Substitutions in a minibinder against the molecular chaperone DnaJ

The target is the molecular chaperone DnaJ: MKTPDRFPLAWPAHRPRTPSSQRRRGQFKSEGKPLSPAEAMVRVEDELERVGGRHPVLSSNLELRLDGRPRGDRAAPADPGVCLYFALKNEPFALACDTYTEAAQNIAALAAHLQATRAITRYGVASAAEQLQAFSALPPPDSAARSWRDVLGFEPNFPGELSVIEAKALIDIRHKTHLKAAHPDKGGTTEAAAELNAAKDAAFAELEAQ

The starting design is a 69-residue minibinder: GPETKEERAARQMAEFKEIMVGMTDDELEILADLAREQLKNPKISPIARRALEEMIAYANKLLEERRKQ

Co-folded model of the target and the binder:
Amino acid sequence: MKTPDRFPLAWPAHRPRTPSSQRRRGQFKSEGKPLSPAEAMVRVEDELERVGGRHPVLSSNLELRLDGRPRGDRAAPADPGVCLYFALKNEPFALACDTYTEAAQNIAALAAHLQATRAITRYGVASAAEQLQAFSALPPPDSAARSWRDVLGFEPNFPGELSVIEAKALIDIRHKTHLKAAHPDKGGTTEAAAELNAAKDAAFAELEAQ
Amino acid sequence: GPETKEERAARQMAEFKEIMVGMTDDELEILADLAREQLKNPKISPIARRALEEMIAYANKLLEERRKQ
Repeated sequence: MKTPDRFPLAWPAHRPRTPSSQRRRGQFKSEGKPLSPAEAMVRVEDELERVGGRHPVLSSNLELRLDGRPRGDRAAPADPGVCLYFALKNEPFALACDTYTEAAQNIAALAAHLQATRAITRYGVASAAEQLQAFSALPPPDSAARSWRDVLGFEPNFPGELSVIEAKALIDIRHKTHLKAAHPDKGGTTEAAAELNAAKDAAFAELEAQ
Repeated sequence: GPETKEERAARQMAEFKEIMVGMTDDELEILADLAREQLKNPKISPIARRALEEMIAYANKLLEERRKQ
């Protein structure tokens, strides 16, 4: 149940930062006391699962143990900002918060945001993906999961405004070109070929769902 | 003003042709082969058929021009 962490904080491009003088104390609590980072992350993981998000990575300046608890020998980071990177329907998103003075409070705020997203989704006005479009982002470079765009070497906004036919043609070309390079005669592996085939399948499935 | 389906397809094809200019000869051949294969489907829409035919024609034009240089 451990979300991978990424240190140091990789703040999403073009998102403004809250000046340190404007940060507020958060009021997120567990049983009457302030949340720990681990408790806040449990909330995020629960809400993300319920909204259908996958492959989460938490980026922050926290130094955490493998169980998600803060290292006891570390001071709290001066920059308490956090960013949750995740995929929804195979599209990358980055949800960031630096409103509060403590990192755990900023993590809890992300969970509250996802909870609100689910509430609006239930009313039928907008899907979770529609609500989260403003937070579209590239996955962090050290993410464990690679999108089909990463595997096939496309930029995050591919296919842009191209038609489905045109986009599929480019995917097919890129897949065949990468497969040719992955051939055993050139030092390729069965695992690399399988990754390329899975990426093509995921890409076509996404385009066909449009 | 509202774009018709035909106007959208034409705009999309113009943008795709710019991408095609940057393709290698091998990539152009693959594209043309893929488009010919797709044309075998009798249920494709007229707009899709035209797009595939344009892809083939332009790929052949680029390949011919490159052979002359």

All structures and binding outcomes here are computed predictions, and none has been measured in an experiment.

I19M has a large predicted effect on binding to the target: a probable impairment. In the parent, meaning the best design so far, I19 on the binder's first helix rests against target L162 and L170. The methionine design has no reliable pose, so its contacts are unknown. A compact, branched side chain may fit between these leucines better than a longer, flexible one. I19 stays.

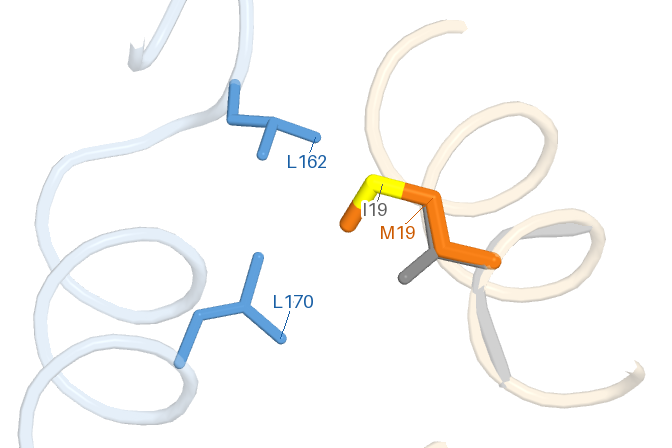
I19M laid onto the parent's pose, with the old side chain in gray, the new one in orange, and target L162 and L170 in blue. Dashes in these pictures mark polar contacts in a single prediction; a bond that most other predictions lack is treated as absent in the text.

Upon M13K, the complex is predicted to form far less readily. M13, on the first helix, only grazes target E166. Lysine might seem a good partner for that glutamate, but the design cannot be placed on the target with confidence. So faint an original contact does not explain so large a loss, and the parent keeps M13.

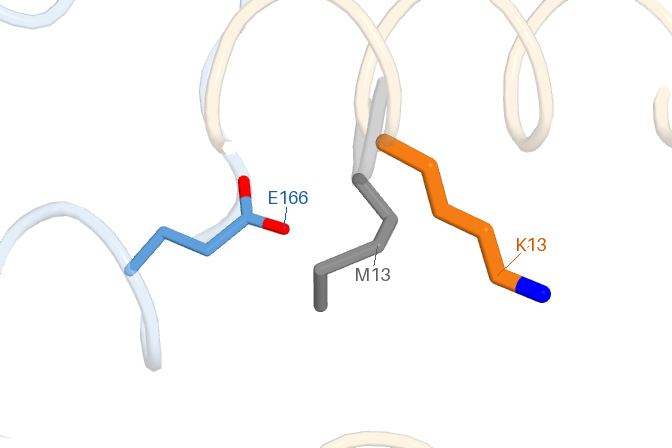
M13K laid onto the parent's pose, with target E166.

Should Q12K be adopted, the target is expected to be held more weakly. Q12, on the first helix, hydrogen bonds to the backbone of target E161 and lies against S163. The lysine design has no dependable pose. Its charged tip may be a poor replacement for a neutral amide at that backbone site, even with acidic residues nearby. Q12 is retained.

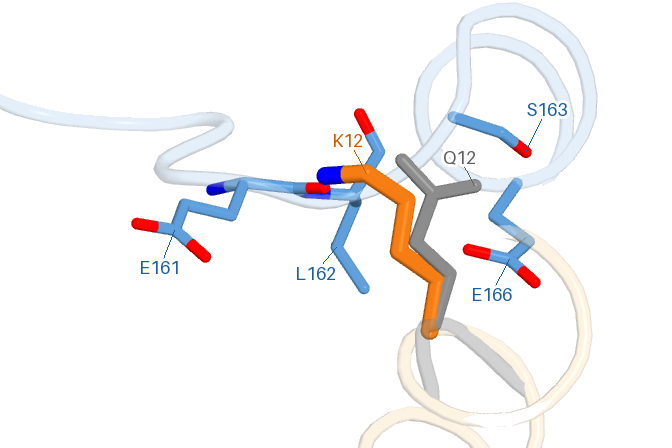
Q12K laid onto the parent's pose, with target E161, L162, S163 and E166.

If F16Y is introduced into the binder, binding is predicted to weaken. F16 extends from the first helix to meet target L162, E166 and L170. Tyrosine adds only a hydroxyl, yet the binder's placement becomes uncertain. A plausible cause is the cost of burying a polar group beside the leucines. The parent keeps F16.

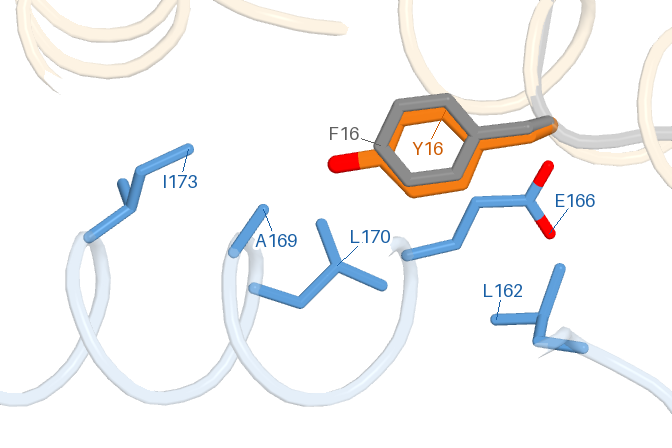
F16Y laid onto the parent's pose, with target L162, E166, A169, L170 and I173.

With E15P, predicted binding goes down sharply. E15 makes only glancing contact with target E161, but it lies within the binder's first helix, where proline removes a backbone hydrogen bond donor and tends to cause a kink. No trustworthy pose emerges, probably because the helix carrying Q12, F16 and I19 is disturbed. The substitution is dropped.

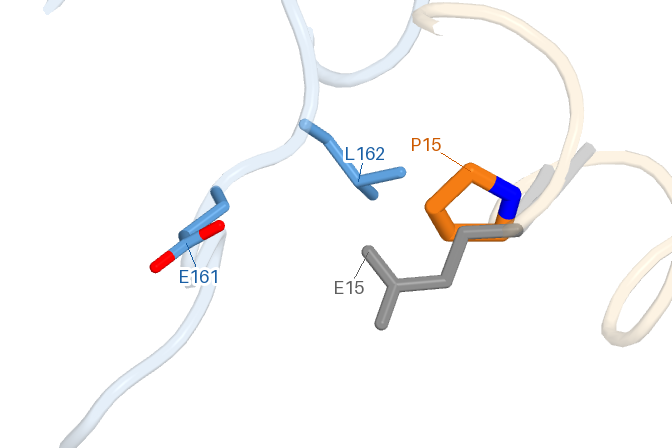
E15P laid onto the parent's pose, with target E161 and L162.

Q12Y is a probable impairment to modelled binding. It removes the glutamine that bonds to the backbone of target E161 and touches S163, and the resulting pose is too uncertain to show what tyrosine does. The rigid ring may be unable to put its hydroxyl where the amide sits. The parent is unchanged.

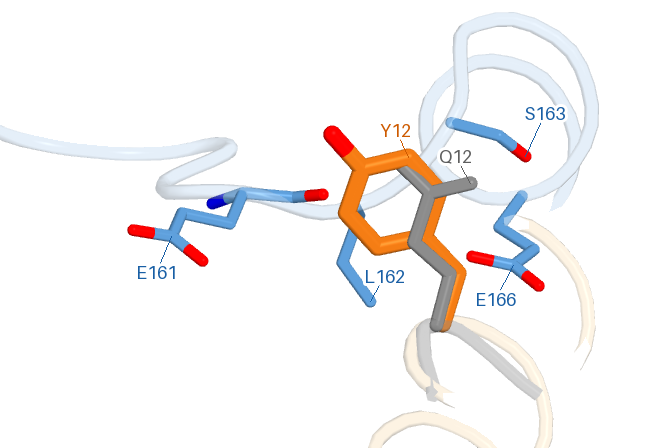
Q12Y laid onto the parent's pose, with target E161, L162, S163 and E166.

Upon L31K, the modelled complex forms far less readily. L31, on the second helix, joins binder M23, E27 and I30 around target I173. The lysine design has no well-defined position on the target. Putting a charge into this largely nonpolar cluster is likely to be costly, and L31 stays.

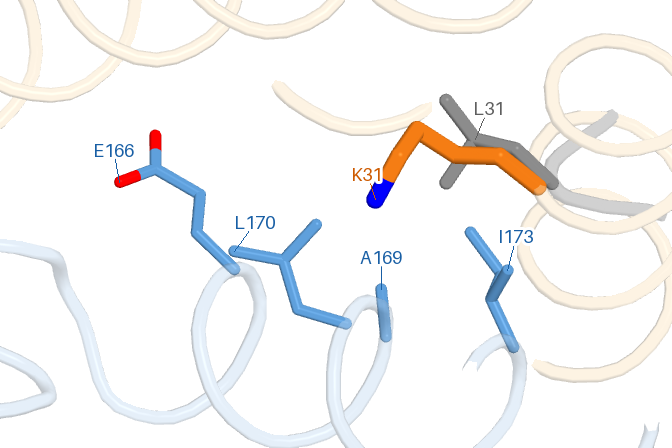
L31K laid onto the parent's pose, with target E166, A169, L170 and I173.

Should E27I be adopted, the predicted hold on the target is weaker. E27, on the second helix, leans on target I173. Isoleucine looks like a natural match for that neighbor, but the design yields no reliable pose. Glutamate may suit the edge of the cluster, offering its carbon stem to the target and its charge to water. E27 is kept.

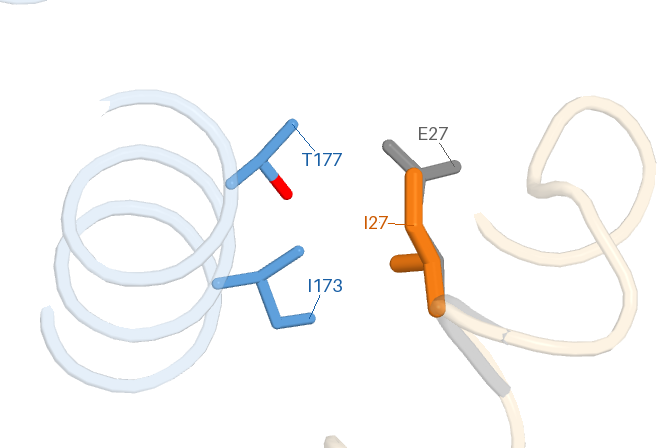
E27I laid onto the parent's pose, with target I173 and T177.

If A51K is introduced, binding is predicted to improve. A51, on the third helix, has no consistent contact with the target. Lysine reaches across to hydrogen bond with target S163 and lies along E166, with which it forms a salt bridge. These polar contacts seem to outweigh the loss of contact between binder I19 and target L162. The A51K design becomes the parent.

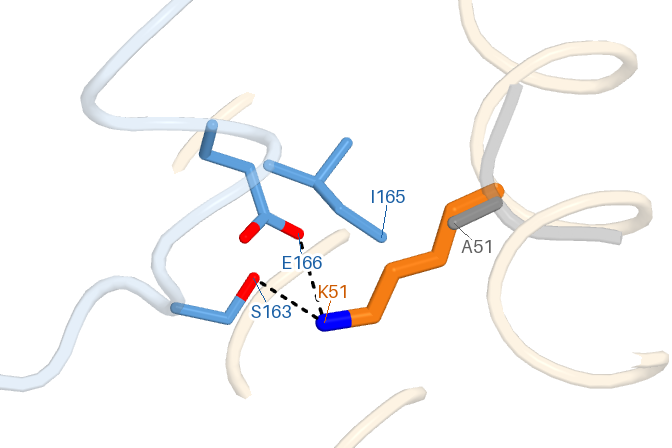
A51K with target S163, I165 and E166.

With Q12L, computed binding goes down steeply. In this parent Q12 touches target L162 and S163 and still bonds to the backbone of E161. Leucine is of similar size, but its side chain cannot hydrogen bond, and the design cannot be placed reliably. This suggests that the amide does more than fill space. Q12 stays.

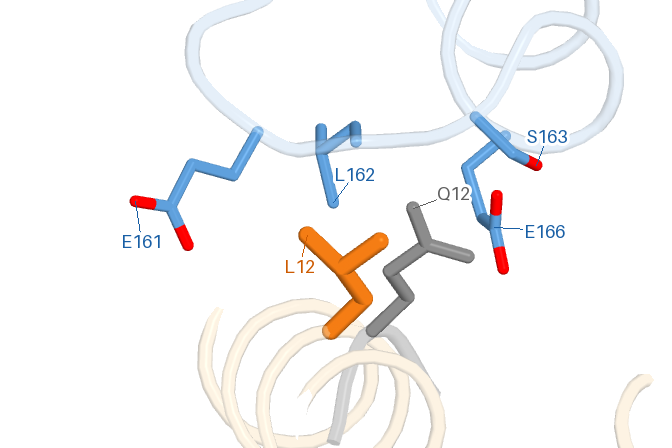
Q12L laid onto the parent's pose, with target E161, L162, S163 and E166.

L31F is a probable impairment to predicted binding, and a large one. The parent's leucine sits against target I173, while the phenylalanine design has no credible pose. Both side chains are nonpolar, so the likely difficulty is the size or flat shape of the ring. The parent keeps L31.

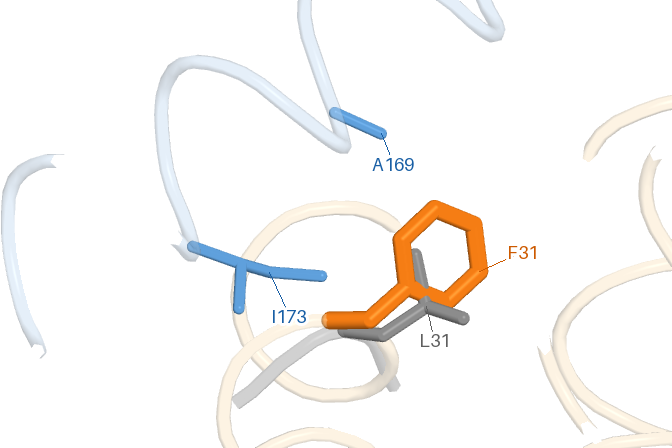
L31F laid onto the parent's pose, with target A169 and I173.

Upon A48D, the complex is predicted to form more readily. A48, on the third helix, only brushes target I165 in the parent, whereas aspartate makes fuller contact with it. The extra bulk may help, but no salt bridge or hydrogen bond to the target appears, so the contacts do not explain any role for the charge. A48D is carried forward with A51K.

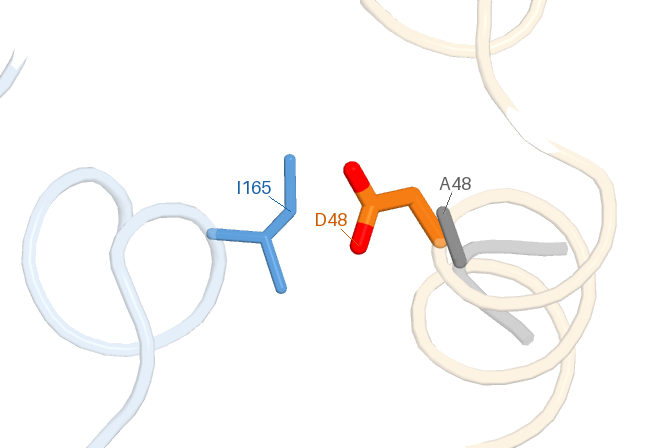
A48D with target I165.

Should L34F be adopted, the target is expected to be held much more tightly. L34, on the second helix, touches target D172 and K176. Phenylalanine gives up K176 and lies across I165, K168, A169 and D172, while binder Q38 gains contact with target I165. The small side chain of A169 probably leaves room for a broad ring to settle along the target helix. The parent is now A51K+A48D+L34F.

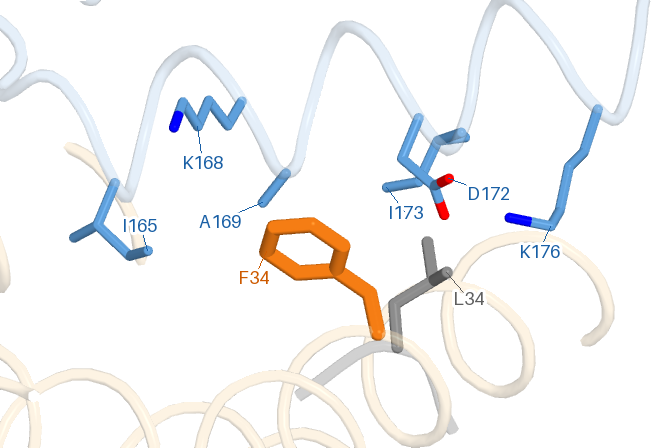
L34F with target I165, K168, A169, D172, I173 and K176.

If M55E is introduced, binding is predicted to weaken greatly. M55, on the third helix, rests against target E166, and glutamate puts a second negative charge close to that residue. Contacts also shift elsewhere: binder I19 trades target L170 for L162, binder F34 trades target I165 for F204, and binder Q38 loses target I165. Repulsion is the likely cause of both the rearrangement and the loss. M55 stays.

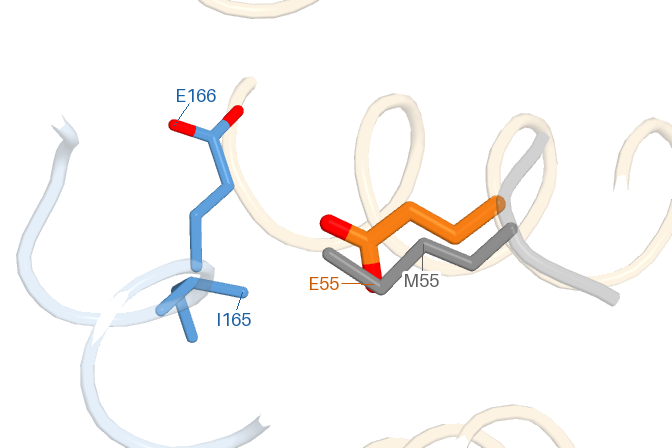
M55E with target I165 and E166.

With L31E, predicted binding goes down a long way. Glutamate still meets target I173, as leucine does. Binder F16 gains target A169 and binder M55 gains target I165, while binder F34 loses I165. Keeping a contact is evidently not enough, probably because a carboxylate pays to shed water beside a nonpolar side chain. The parent keeps L31.

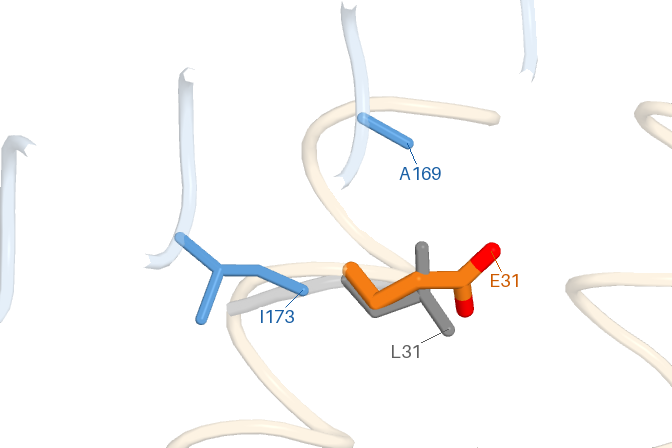
L31E with target A169 and I173.

E15R is a probable wash for modelled binding. In this parent E15 lies against target L162, and arginine instead skims E161 without forming a salt bridge. That a charge reversal matters so little suggests a peripheral, mostly solvated position. The substitution is not carried forward.

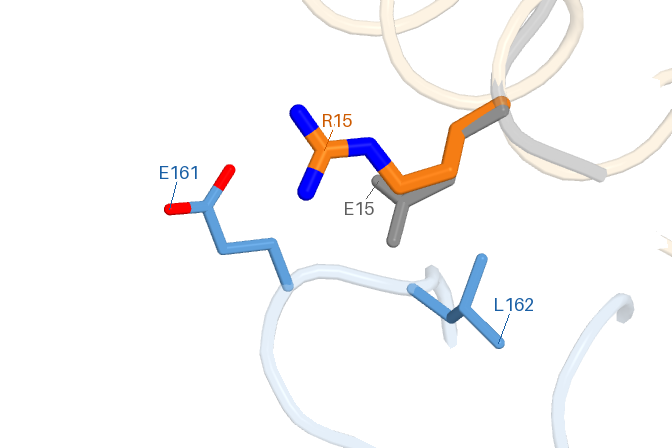
E15R with target E161 and L162.

Upon Q12Y, now made in the A51K+A48D+L34F parent, the complex is predicted to form less readily. Tyrosine touches and hydrogen bonds to target E161, replacing glutamine's bond to the E161 backbone and its contact with S163. Binder E15, I19 and K51 also lose their close packing with target L162, L170 and E166, respectively. Accommodating the ring appears to loosen the surrounding interface, and Q12 is retained.

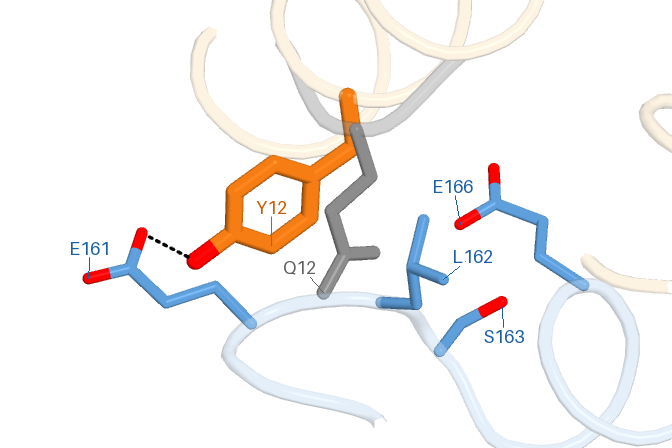
Q12Y with target E161, L162, S163 and E166.

Should E15D be adopted, the target is expected to be held about as tightly. The shorter aspartate gives up the contact with target L162 and finds no lasting replacement, which implies that this contact contributes little. The parent keeps E15.

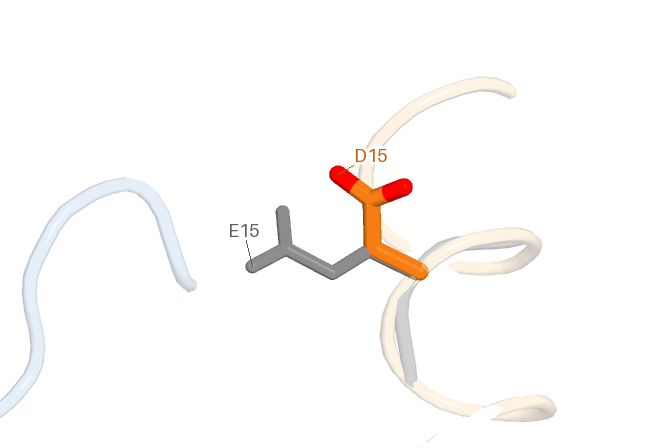
E15D with the parent laid onto the new pose and no target residue near enough to be drawn.

The best design overall is A51K+A48D+L34F, which has a confidently modelled interface and is predicted to bind far better than the starting design: GPETKEERAARQMAEFKEIMVGMTDDELEILADFAREQLKNPKISPIDRRKLEEMIAYANKLLEERRKQ

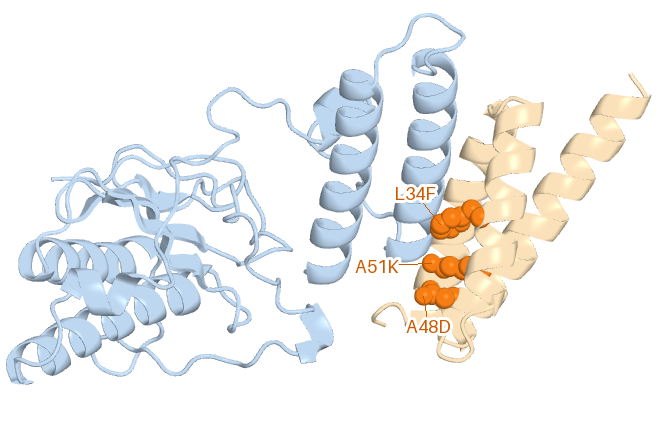
The whole final complex, with the target in pale blue, the binder in pale orange, and the side chains changed by L34F, A48D and A51K as orange spheres.

The predictions favor a binder that covers the target's helical surface from I165 to K176 with closely fitted, mostly nonpolar side chains and supplies polar partners for E161, S163 and E166. The largest predicted gain comes from an aromatic ring at binder position 34, spread over target I165, K168, A169 and D172. Lysine is favored at position 51, where it reaches target S163 and E166, and aspartate is preferred to alanine at position 48, beside target I165. Along the target's loop, binder R11 keeps its salt bridge to E161, although its contribution is untested, and glutamine at position 12, bonded to the E161 backbone, does better than lysine, leucine or tyrosine.

The predictions also favor keeping binder F16 and I19 against the target's leucines, E27 and L31 against target I173, and M55 against target E166, along with binder M13 for reasons the contacts leave unclear. They count against either charge or a phenylalanine at binder position 31, a negative charge at 55 and a proline at 15, and even the conservative F16Y and I19M are costly. Position 15 accepts glutamate, aspartate or arginine with little predicted difference.